Target, a LysR family helix-turn-helix regulatory protein from Hyphomicrobiales (possibly a single domain): MLNSIDLRTLRAFVAVAREGNVTRAAEQLRITQQAVTLQLKRLARETGITLFRRVSTGLSLTQEGALLAARAEQVLAAFTAFDQTAGRLSSRARGTLRIGTIIDPGLNTLCVSVLLD

Starting binder, a nanobody: EVQLLESGGGEVQPGGSLRLSCAASGFTFSKYYMSWYRQAPGKQREWVSTILNGGNTVYAESVKGRFTISRDNAKNTLYLQMSSLRAEDTAVYYCAKSRTLNLKNPSKVDSWGQGTLVTVKP

Modelled complex:
């Protein structure tokens, strides 16, 4: 059912849900409005759900759109946690440390240089 | 310090209306999702409605069509207009702020108000 949905799709969806405006969402994500619109159309097509309706103040979430947006935020948060864990483990395995957030020895990255300096 | 102060609760007959307010201070009001939750005696706190940063609104099915959430950023105030009230709407109503759309999970709320009681008498 959701074979073509990825994190880019979910990020676009959540940004539009939050901002209520495709232009502001595109600016926040640093992509084009066309790219945002493409991702929203893909999500609507893959789910068969109407996610937004246009109102006088911009875009409004449907009830189903709101439920999916909450789930999309959960997926994105879980991915962020995964990415942070992988980064910490990779930094330890390679001797890399983000001294501003975690105390580990032997790091050799741009992030370490900036934080240490 | 973050403060959320609810008001506007009271007693009302079935079919009546009330308007709840939540005066907010201590944070940049426009940068947060704002929500109403309610708790009936002996029940778990349940989500009622949320208004997002850009003005999108979402409602629990039980109140959709009867309740309207709104916000006034100039006054740092959240509102809940309640209409067609029923006995099952009797509860303490809480104002909440959050940074996430965890609509049914009160443990993800950043801050709570103290609540205002709404009683719908049979």
């Amino acid at each position: 059912m959701l074979n073509s949905i990825d994190l880019r799709t979910l990020r676009a969806f959540v940004a539009v849900a939050r901002e209520g405006n495709v232009t502001r969402a595109a600016e926040q994500l640093r992509i084009t409005q066309q790219a945002v619109t493409l991702q929203l159309k893909r999500l609507a097509r893959e789910t068969g759900i109407t996610l937004f309706r246009r109102v006088s103040t911009g875009l409004s979430l449907t009830q189903e759109g709101a439920l999916l947006a909450a789930r999309a935020e959960q997926v994105l948060a879980a991915f962020t946690a995964f990415d942070q864990t992988a980064g910490r483990l990779s930094s330890r395995a390679r001797g890399t440390l983000r001294i501003g957030t975690i105390i580990d020895p032997g790091l050799n990255t741009l992030c370490v240089s900036v934080l240490l300096d | 310090e973050v403060q959320l102060l609810e008001s506007g609760g009271g007693e009302v007959q079935p079919g009546g209306s009330l308007r709840l307010s939540c005066a907010a201070s201590g944070f940049t009001f426009s940068k947060y999702y704002m929500s109403w939750y309610r708790q009936a005696p002996g029940k778990q706190r349940e989500w009622v409605s949320t208004i997002l940063n850009g003005g999108n609104t979402v409602y629990a099915e039980s109140v959709k069509g009867r309740f309207t959430i709104s916000r006034d950023n100039a006054k740092n105030t959240l509102y809940l207009q309640m209409s067609s009230l029923r006995a099952e709407d009797t509860a303490v109503y809480y104002c909440a702020k959050s940074r996430t759309l965890n609509l049914k999970n009160p443990s993800k709320v950043d801050s709570w108000g103290q609540g205002t009681l709404v009683t719908v008498k049979p």

The site comprises two helical stretches of the target, around Ala17–Glu19 and Gln63–Gln74, and the strand Leu59–Leu61. At the start, the binder's CDR2 lies against target Ala17, Arg18 and the strand, while CDR3 rests two leucines on target Ala66, Ala69 and Ala70. Tyr33 of CDR1 hydrogen-bonds to target Arg18 and Glu73. Numbering is sequential along each chain and follows no antibody scheme.

All structures and mutational effects are inferred from computational predictions, not measured. Each round mutates the baseline, the best design so far.

## Round 1

G54E with Y59K ranks worse than the starting design. Binder Gly54 originally shares a backbone hydrogen bond with target Arg18, and the backbone of binder Tyr59 bonds to target Gln63. The variant has no reliable pose, so the effect of the new charges on these bonds is unknown.

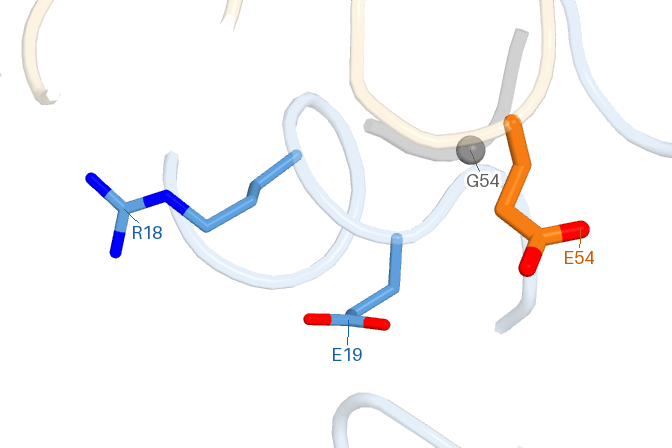
G54E overlaid on the baseline pose, with the old residue in gray, the new in orange, and target Arg18 and Glu19 in blue. Throughout, dashed lines are the polar contacts of just the one model drawn; the discussion ignores those that don't recur across predictions.

## Round 2

G54Y and V58F reduce predicted binding. Both put rings into CDR2, one at the backbone bond to target Arg18 and one where valine fits against target Leu61 and Ala66. Crowding is plausible, but the model cannot place the variant with confidence.

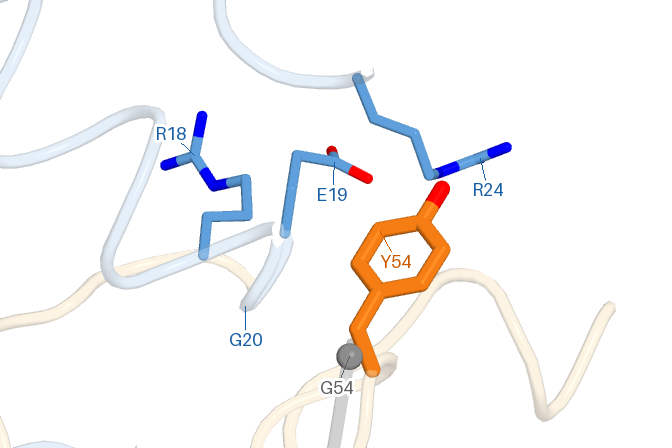
G54Y overlaid on the baseline pose, near target Arg18, Glu19, Gly20 and Arg24.

## Round 3

The pair Y33W and L101G is expected to hurt. Tryptophan lacks the hydroxyl of binder Tyr33, which bonds to target Arg18 and Glu73, and glycine removes the side chain covering target Ala69 and Ala70. Either loss could matter, and no dependable pose emerges.

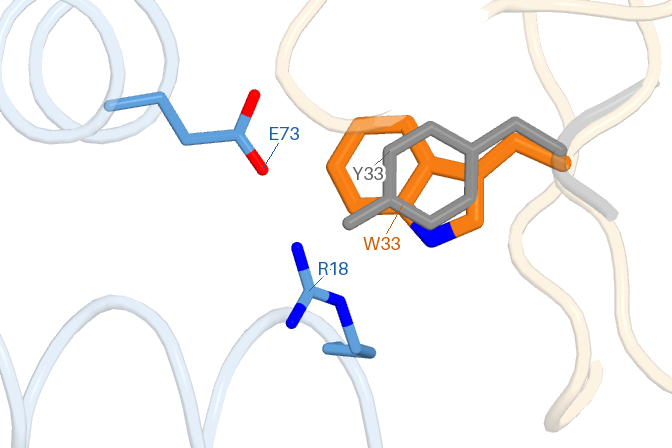
Y33W overlaid on the baseline pose, with target Arg18 and Glu73.

## Round 4

N56V with K104F ranks far better and becomes the baseline. Binder Asn56 hydrogen-bonds to the backbone of target Ala17 and Leu61, whereas Val56 packs against both residues, along with Leu59 and Ser60. Its neighbor, binder Thr57, gains hydrogen bonds to the target's Leu59 backbone and to Ser60. In CDR3, Phe104 reaches target Leu67, where lysine has no steady contact.

Valine favors an extended backbone and may help CDR2 pair with the target strand, while phenylalanine covers nonpolar surface. Their contributions cannot be separated.

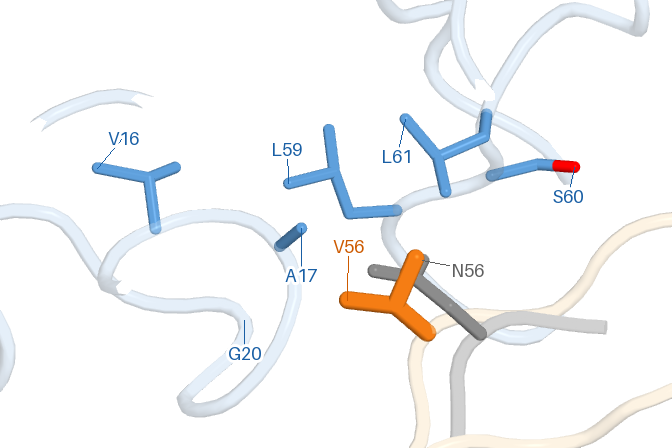
N56V among target Ala17, Leu59, Ser60 and Leu61.

## Round 5

With N53S and V56A, predicted binding is greatly reduced. Binder Asn53 only grazes target Arg18, but Val56 sits between target Ala17 and the strand, a space alanine would fill less well. That loss is a likely cause, though the mutations are paired and the new pose is uncertain.

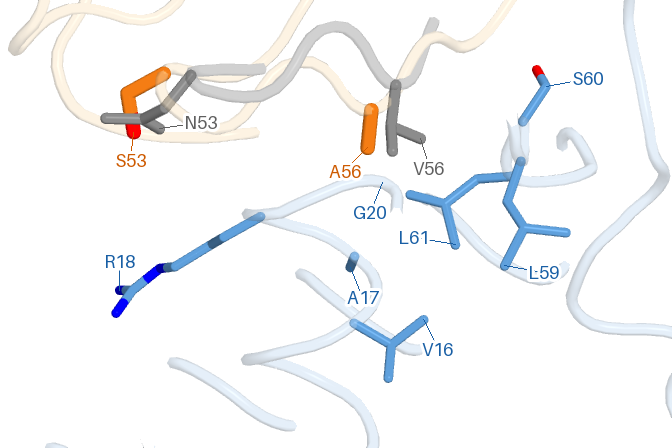
V56A and N53S, with target Ala17, Arg18 and Leu59–Leu61.

## Round 6

G55I plus V58L ranks far worse. In the baseline, binder Gly55 brushes target Leu59, and Val58 contacts target Leu61 and Ala66. The variant cannot be placed reliably. Larger side chains may fit poorly here even when they are hydrophobic.

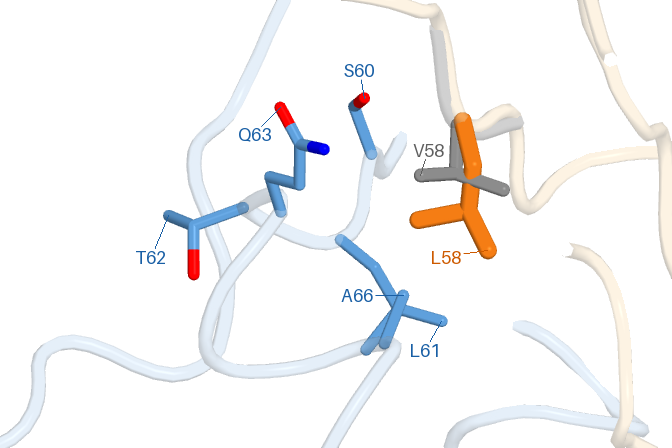
V58L overlaid on the baseline pose, near target Leu61, Gln63 and Ala66.

## Round 7

G55V and V56Y are expected to hurt considerably. They replace the flexible glycine beside target Leu59 and put a large ring where valine meets target Ala17 and the strand. Either could distort CDR2, although there is no trustworthy pose to confirm it.

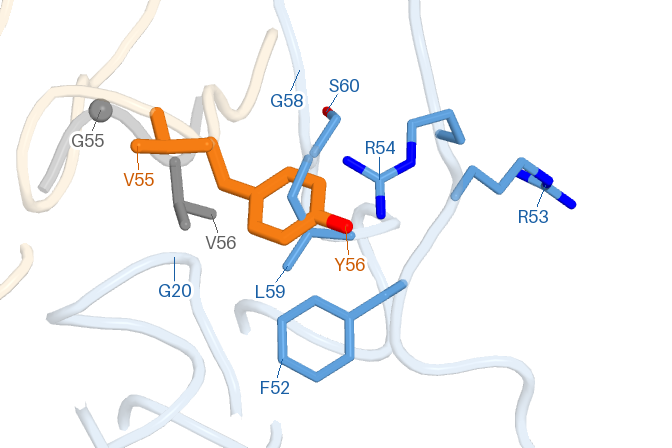
V56Y and G55V overlaid on the baseline pose, near target Gly20, Phe52, Leu59 and Ser60.

## Round 8

G54L with L103Y sharply reduces predicted binding. Binder Leu54 lies against target Glu19, replacing glycine's backbone bond to target Arg18. Binder Tyr103 only skims target Leu61 and Ala66, much as leucine skims Ala66.

Elsewhere, binder Tyr33 loses its packing against target Arg18 and Glu73 and its hydrogen bond to the latter. These losses appear to outweigh new contacts with target Val14, Gln63 and Ala70.

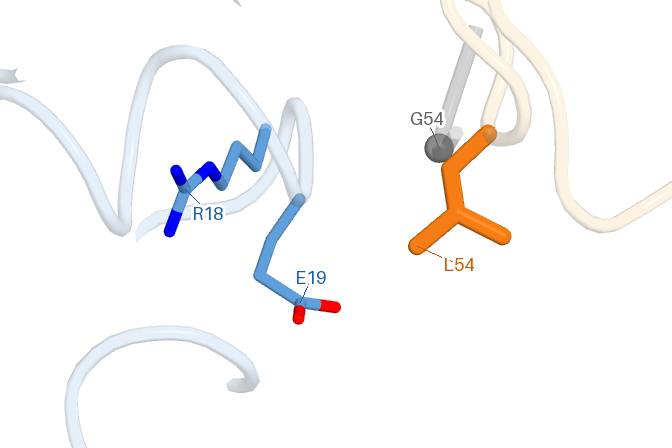
G54L beside target Arg18 and Glu19.

## Round 9

The variant carrying R99D and T100K ranks far worse. Binder Arg99 has no persistent target contact, and Thr100 scarcely reaches target Glu73. Although lysine could in principle pair with that glutamate, no reliable complex is predicted. The contacts do not explain the result.

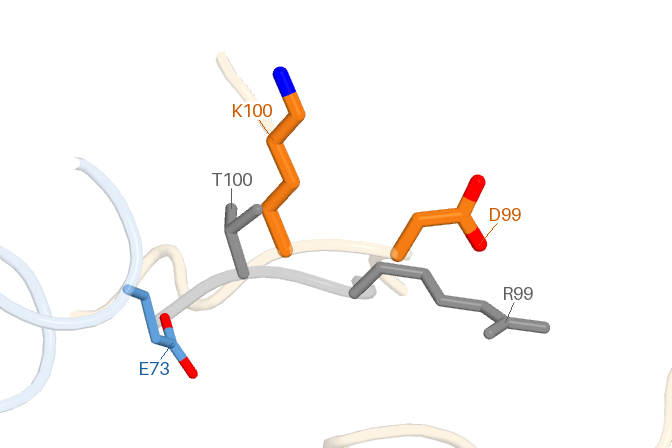
T100K and R99D overlaid on the baseline pose, with target Glu73.

## Round 10

N53S and N102P greatly improve predicted binding, and both are carried forward. Binder Ser53 grazes target Arg18 as asparagine does, and Pro102 gives up a marginal contact with target Gln74.

The gains lie elsewhere. Binder Leu52 shifts its packing from target Arg18 to Leu61, the backbone of binder Glu61 bonds to target Gln63, and binder Thr100 settles against target Glu73. Proline may stiffen CDR3 and serine may ease the CDR2 turn, but neither effect is isolated.

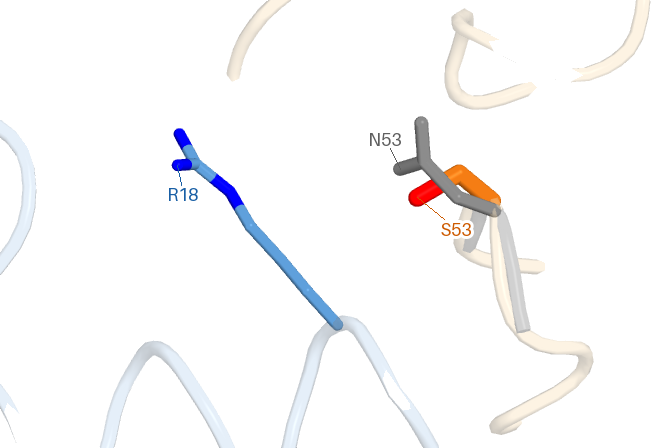
N53S beside target Arg18.

## Round 11

Y59V with L103V ranks far below the new baseline. Binder position 59 stays in marginal contact with target Gln63 and no longer brushes Ser60. Binder Leu103 packs against target Ala66 and Leu67, which the shorter valine hardly reaches, and binder Phe104 loses its packing with target Gln63. A looser CDR3 fit along the helix may be responsible.

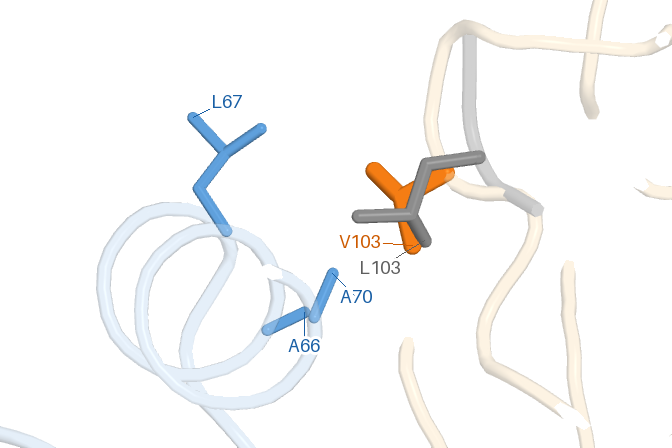
L103V with target Ala66, Leu67 and Ala70.

## Round 12

Predicted binding falls steeply with S53N and P106L. Binder Ser53 touches target Arg18 only lightly, Pro106 has no steady partner, and the variant's pose is unresolved. Direct contacts offer little explanation, so these residues may matter through loop shape.

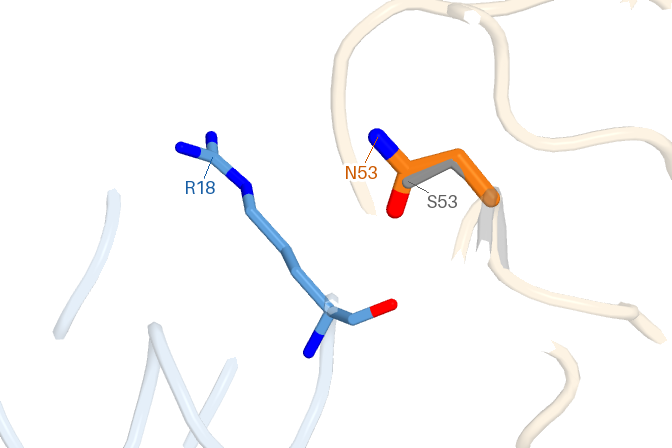
S53N overlaid on the baseline pose, with target Arg18.

## Round 13

T57Y and V58Y together rank far worse. In the baseline, binder Thr57 pairs its backbone with target Leu59 and Leu61 and hydrogen-bonds to Ser60, while binder Val58 rests on target Leu61 and Ala66. Two tyrosines may obstruct this close pairing, and the model finds no convincing alternative.

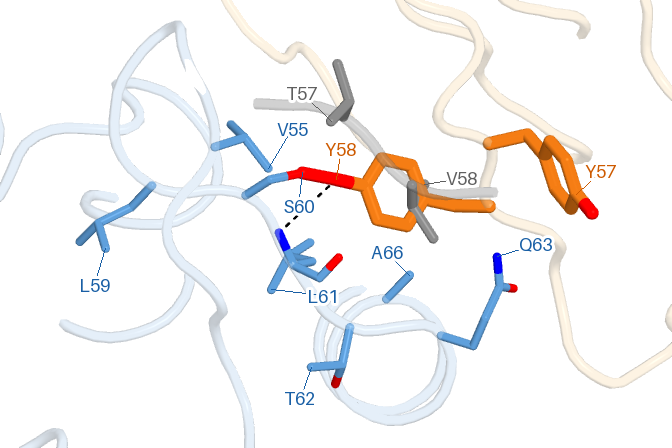
V58Y and T57Y, with target Val55, Leu59–Gln63 and Ala66.

## Round 14

T57I with L103F is expected to hurt substantially. Isoleucine keeps threonine's branched shape but lacks the hydroxyl for bonding to target Ser60. Phenylalanine is bulkier than the leucine lying on target Ala66 and Leu67. With no dependable pose, either remains a possible cause.

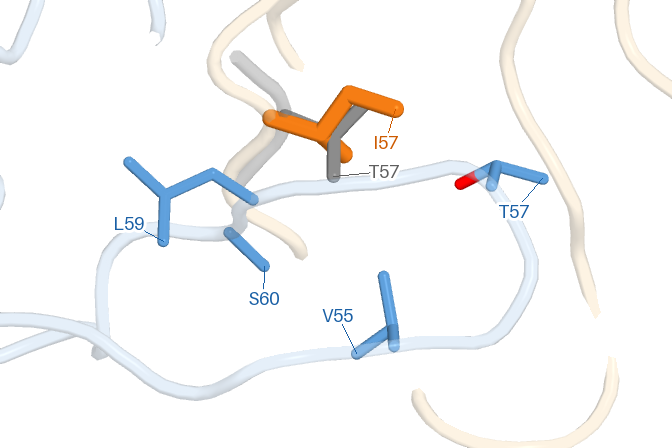
T57I overlaid on the baseline pose, near target Val55, Thr57, Leu59 and Ser60.

## Round 15

G55I and T57W strongly reduce predicted binding. Binder Gly55 lightly contacts target Arg18 and Leu59, and Thr57 bonds to the target strand. The variant's placement is uncertain, perhaps because it adds bulk at both positions and removes the hydroxyl that meets target Ser60.

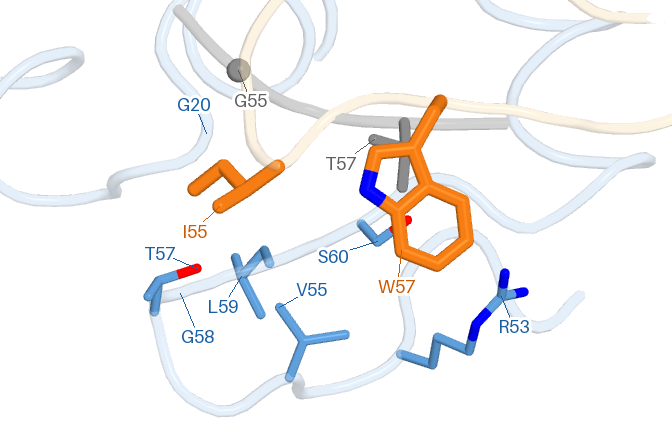
T57W and G55I, near target Gly20, Arg53, Val55, Leu59 and Ser60.

## Round 16

Combining G55R with L101W gives a far worse rank. Arginine brings positive charge to a position beside target Arg18. Tryptophan may be too large to replace the leucine lying across target Ala69, Ala70 and Glu73. No reliable pose is available to test either idea.

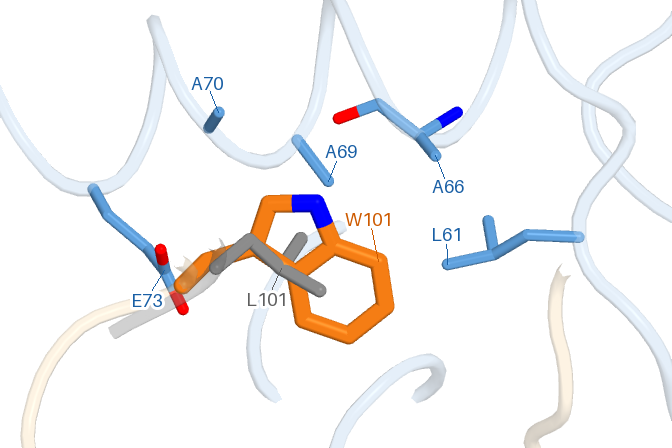
L101W overlaid on the baseline pose, with target Ala66, Ala69, Ala70 and Glu73.

## Round 17

V56L with L101F leaves predicted binding much reduced. Binder Leu56 keeps valine's contacts with target Ala17 and Leu59 but exchanges Ser60 and Leu61 for Gly20 and Phe52. Binder Phe101 retains leucine's contacts, including the backbone bond to target Glu73.

Although binder Phe104 gains target Ala66, binder Tyr33 no longer packs against target Glu73, Leu52 leaves target Leu61, and Glu61 loses its bond to target Gln63. The larger side chains may displace the surrounding interface.

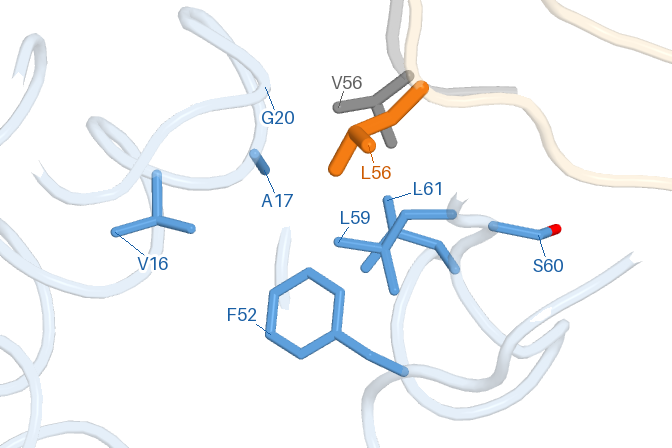
V56L among target Ala17, Gly20, Phe52 and Leu59–Leu61.

## Round 18

G54Y and L101N rank far worse. Tyrosine again replaces the glycine bonded to target Arg18, and asparagine puts a polar amide where leucine covers target Ala69 and Ala70. Both seem poorly suited to these sites, though the new contacts cannot be assigned with confidence.

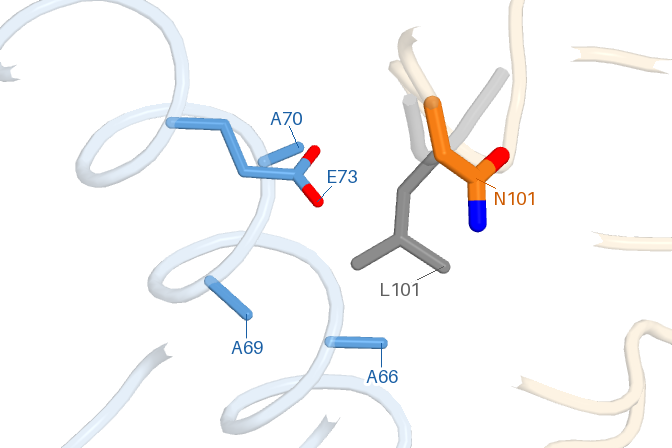
L101N overlaid on the baseline pose, with target Ala66, Ala69, Ala70 and Glu73.

## Round 19

Y33F plus G55L is expected to hurt greatly. Phenylalanine removes the hydroxyl with which binder Tyr33 can bond to target Arg18 and Glu73, and no credible pose results. The hydroxyl cannot take sole blame, since every other variant replacing binder Gly55 also ranks far worse.

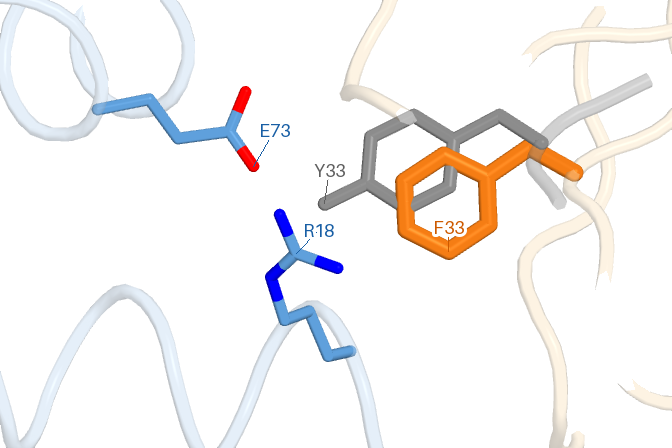
Y33F with target Arg18 and Glu73.

## Final design and target preferences

The best design comes from round 10. It carries N53S, N56V, N102P and K104F, ranks far better than the start, and has a confidently predicted interface.

Final sequence: EVQLLESGGGEVQPGGSLRLSCAASGFTFSKYYMSWYRQAPGKQREWVSTILSGGVTVYAESVKGRFTISRDNAKNTLYLQMSSLRAEDTAVYYCAKSRTLPLFNPSKVDSWGQGTLVTVKP

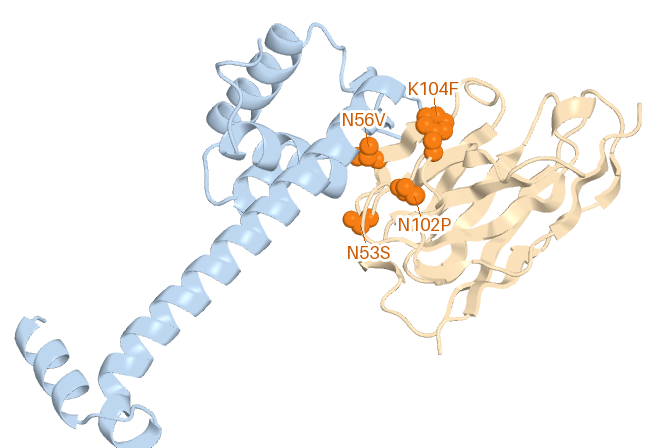
The final complex, with the target in pale blue, the binder in pale orange and the side chains changed from the start as orange spheres.

Because all mutations come in pairs, preferences at single positions are inferences. In CDR2, the predictions favor compact residues that pair closely with the target's Leu59–Leu61 strand. Binder Thr57 supplies backbone and hydroxyl hydrogen bonds, Val56 and Val58 provide nonpolar packing on either side, and Leu52 contacts target Ala17 and Leu61. Glycine is favored at binder positions 54 and 55, with Gly54 bonding to the backbone of target Arg18.

Along the target's Gln63–Gln74 helix, the predictions favor hydrophobic cover from binder Leu101, Leu103 and Phe104, with binder Tyr33 bridging target Arg18 and Glu73. Binder Ser53 and Pro102 are favored together despite making little contact. Binder Lys64 lies near the like-charged target Arg53, a possible liability that remains untested.

The predictions argue against replacing the binder's glycines at 54 and 55, enlarging positions 56–58, shrinking Val56, removing the hydroxyl of Tyr33 or Thr57, or changing the size or polarity of Leu101 and Leu103. This target appears to favor nonpolar side chains that fit closely and leave the backbone hydrogen bonds intact.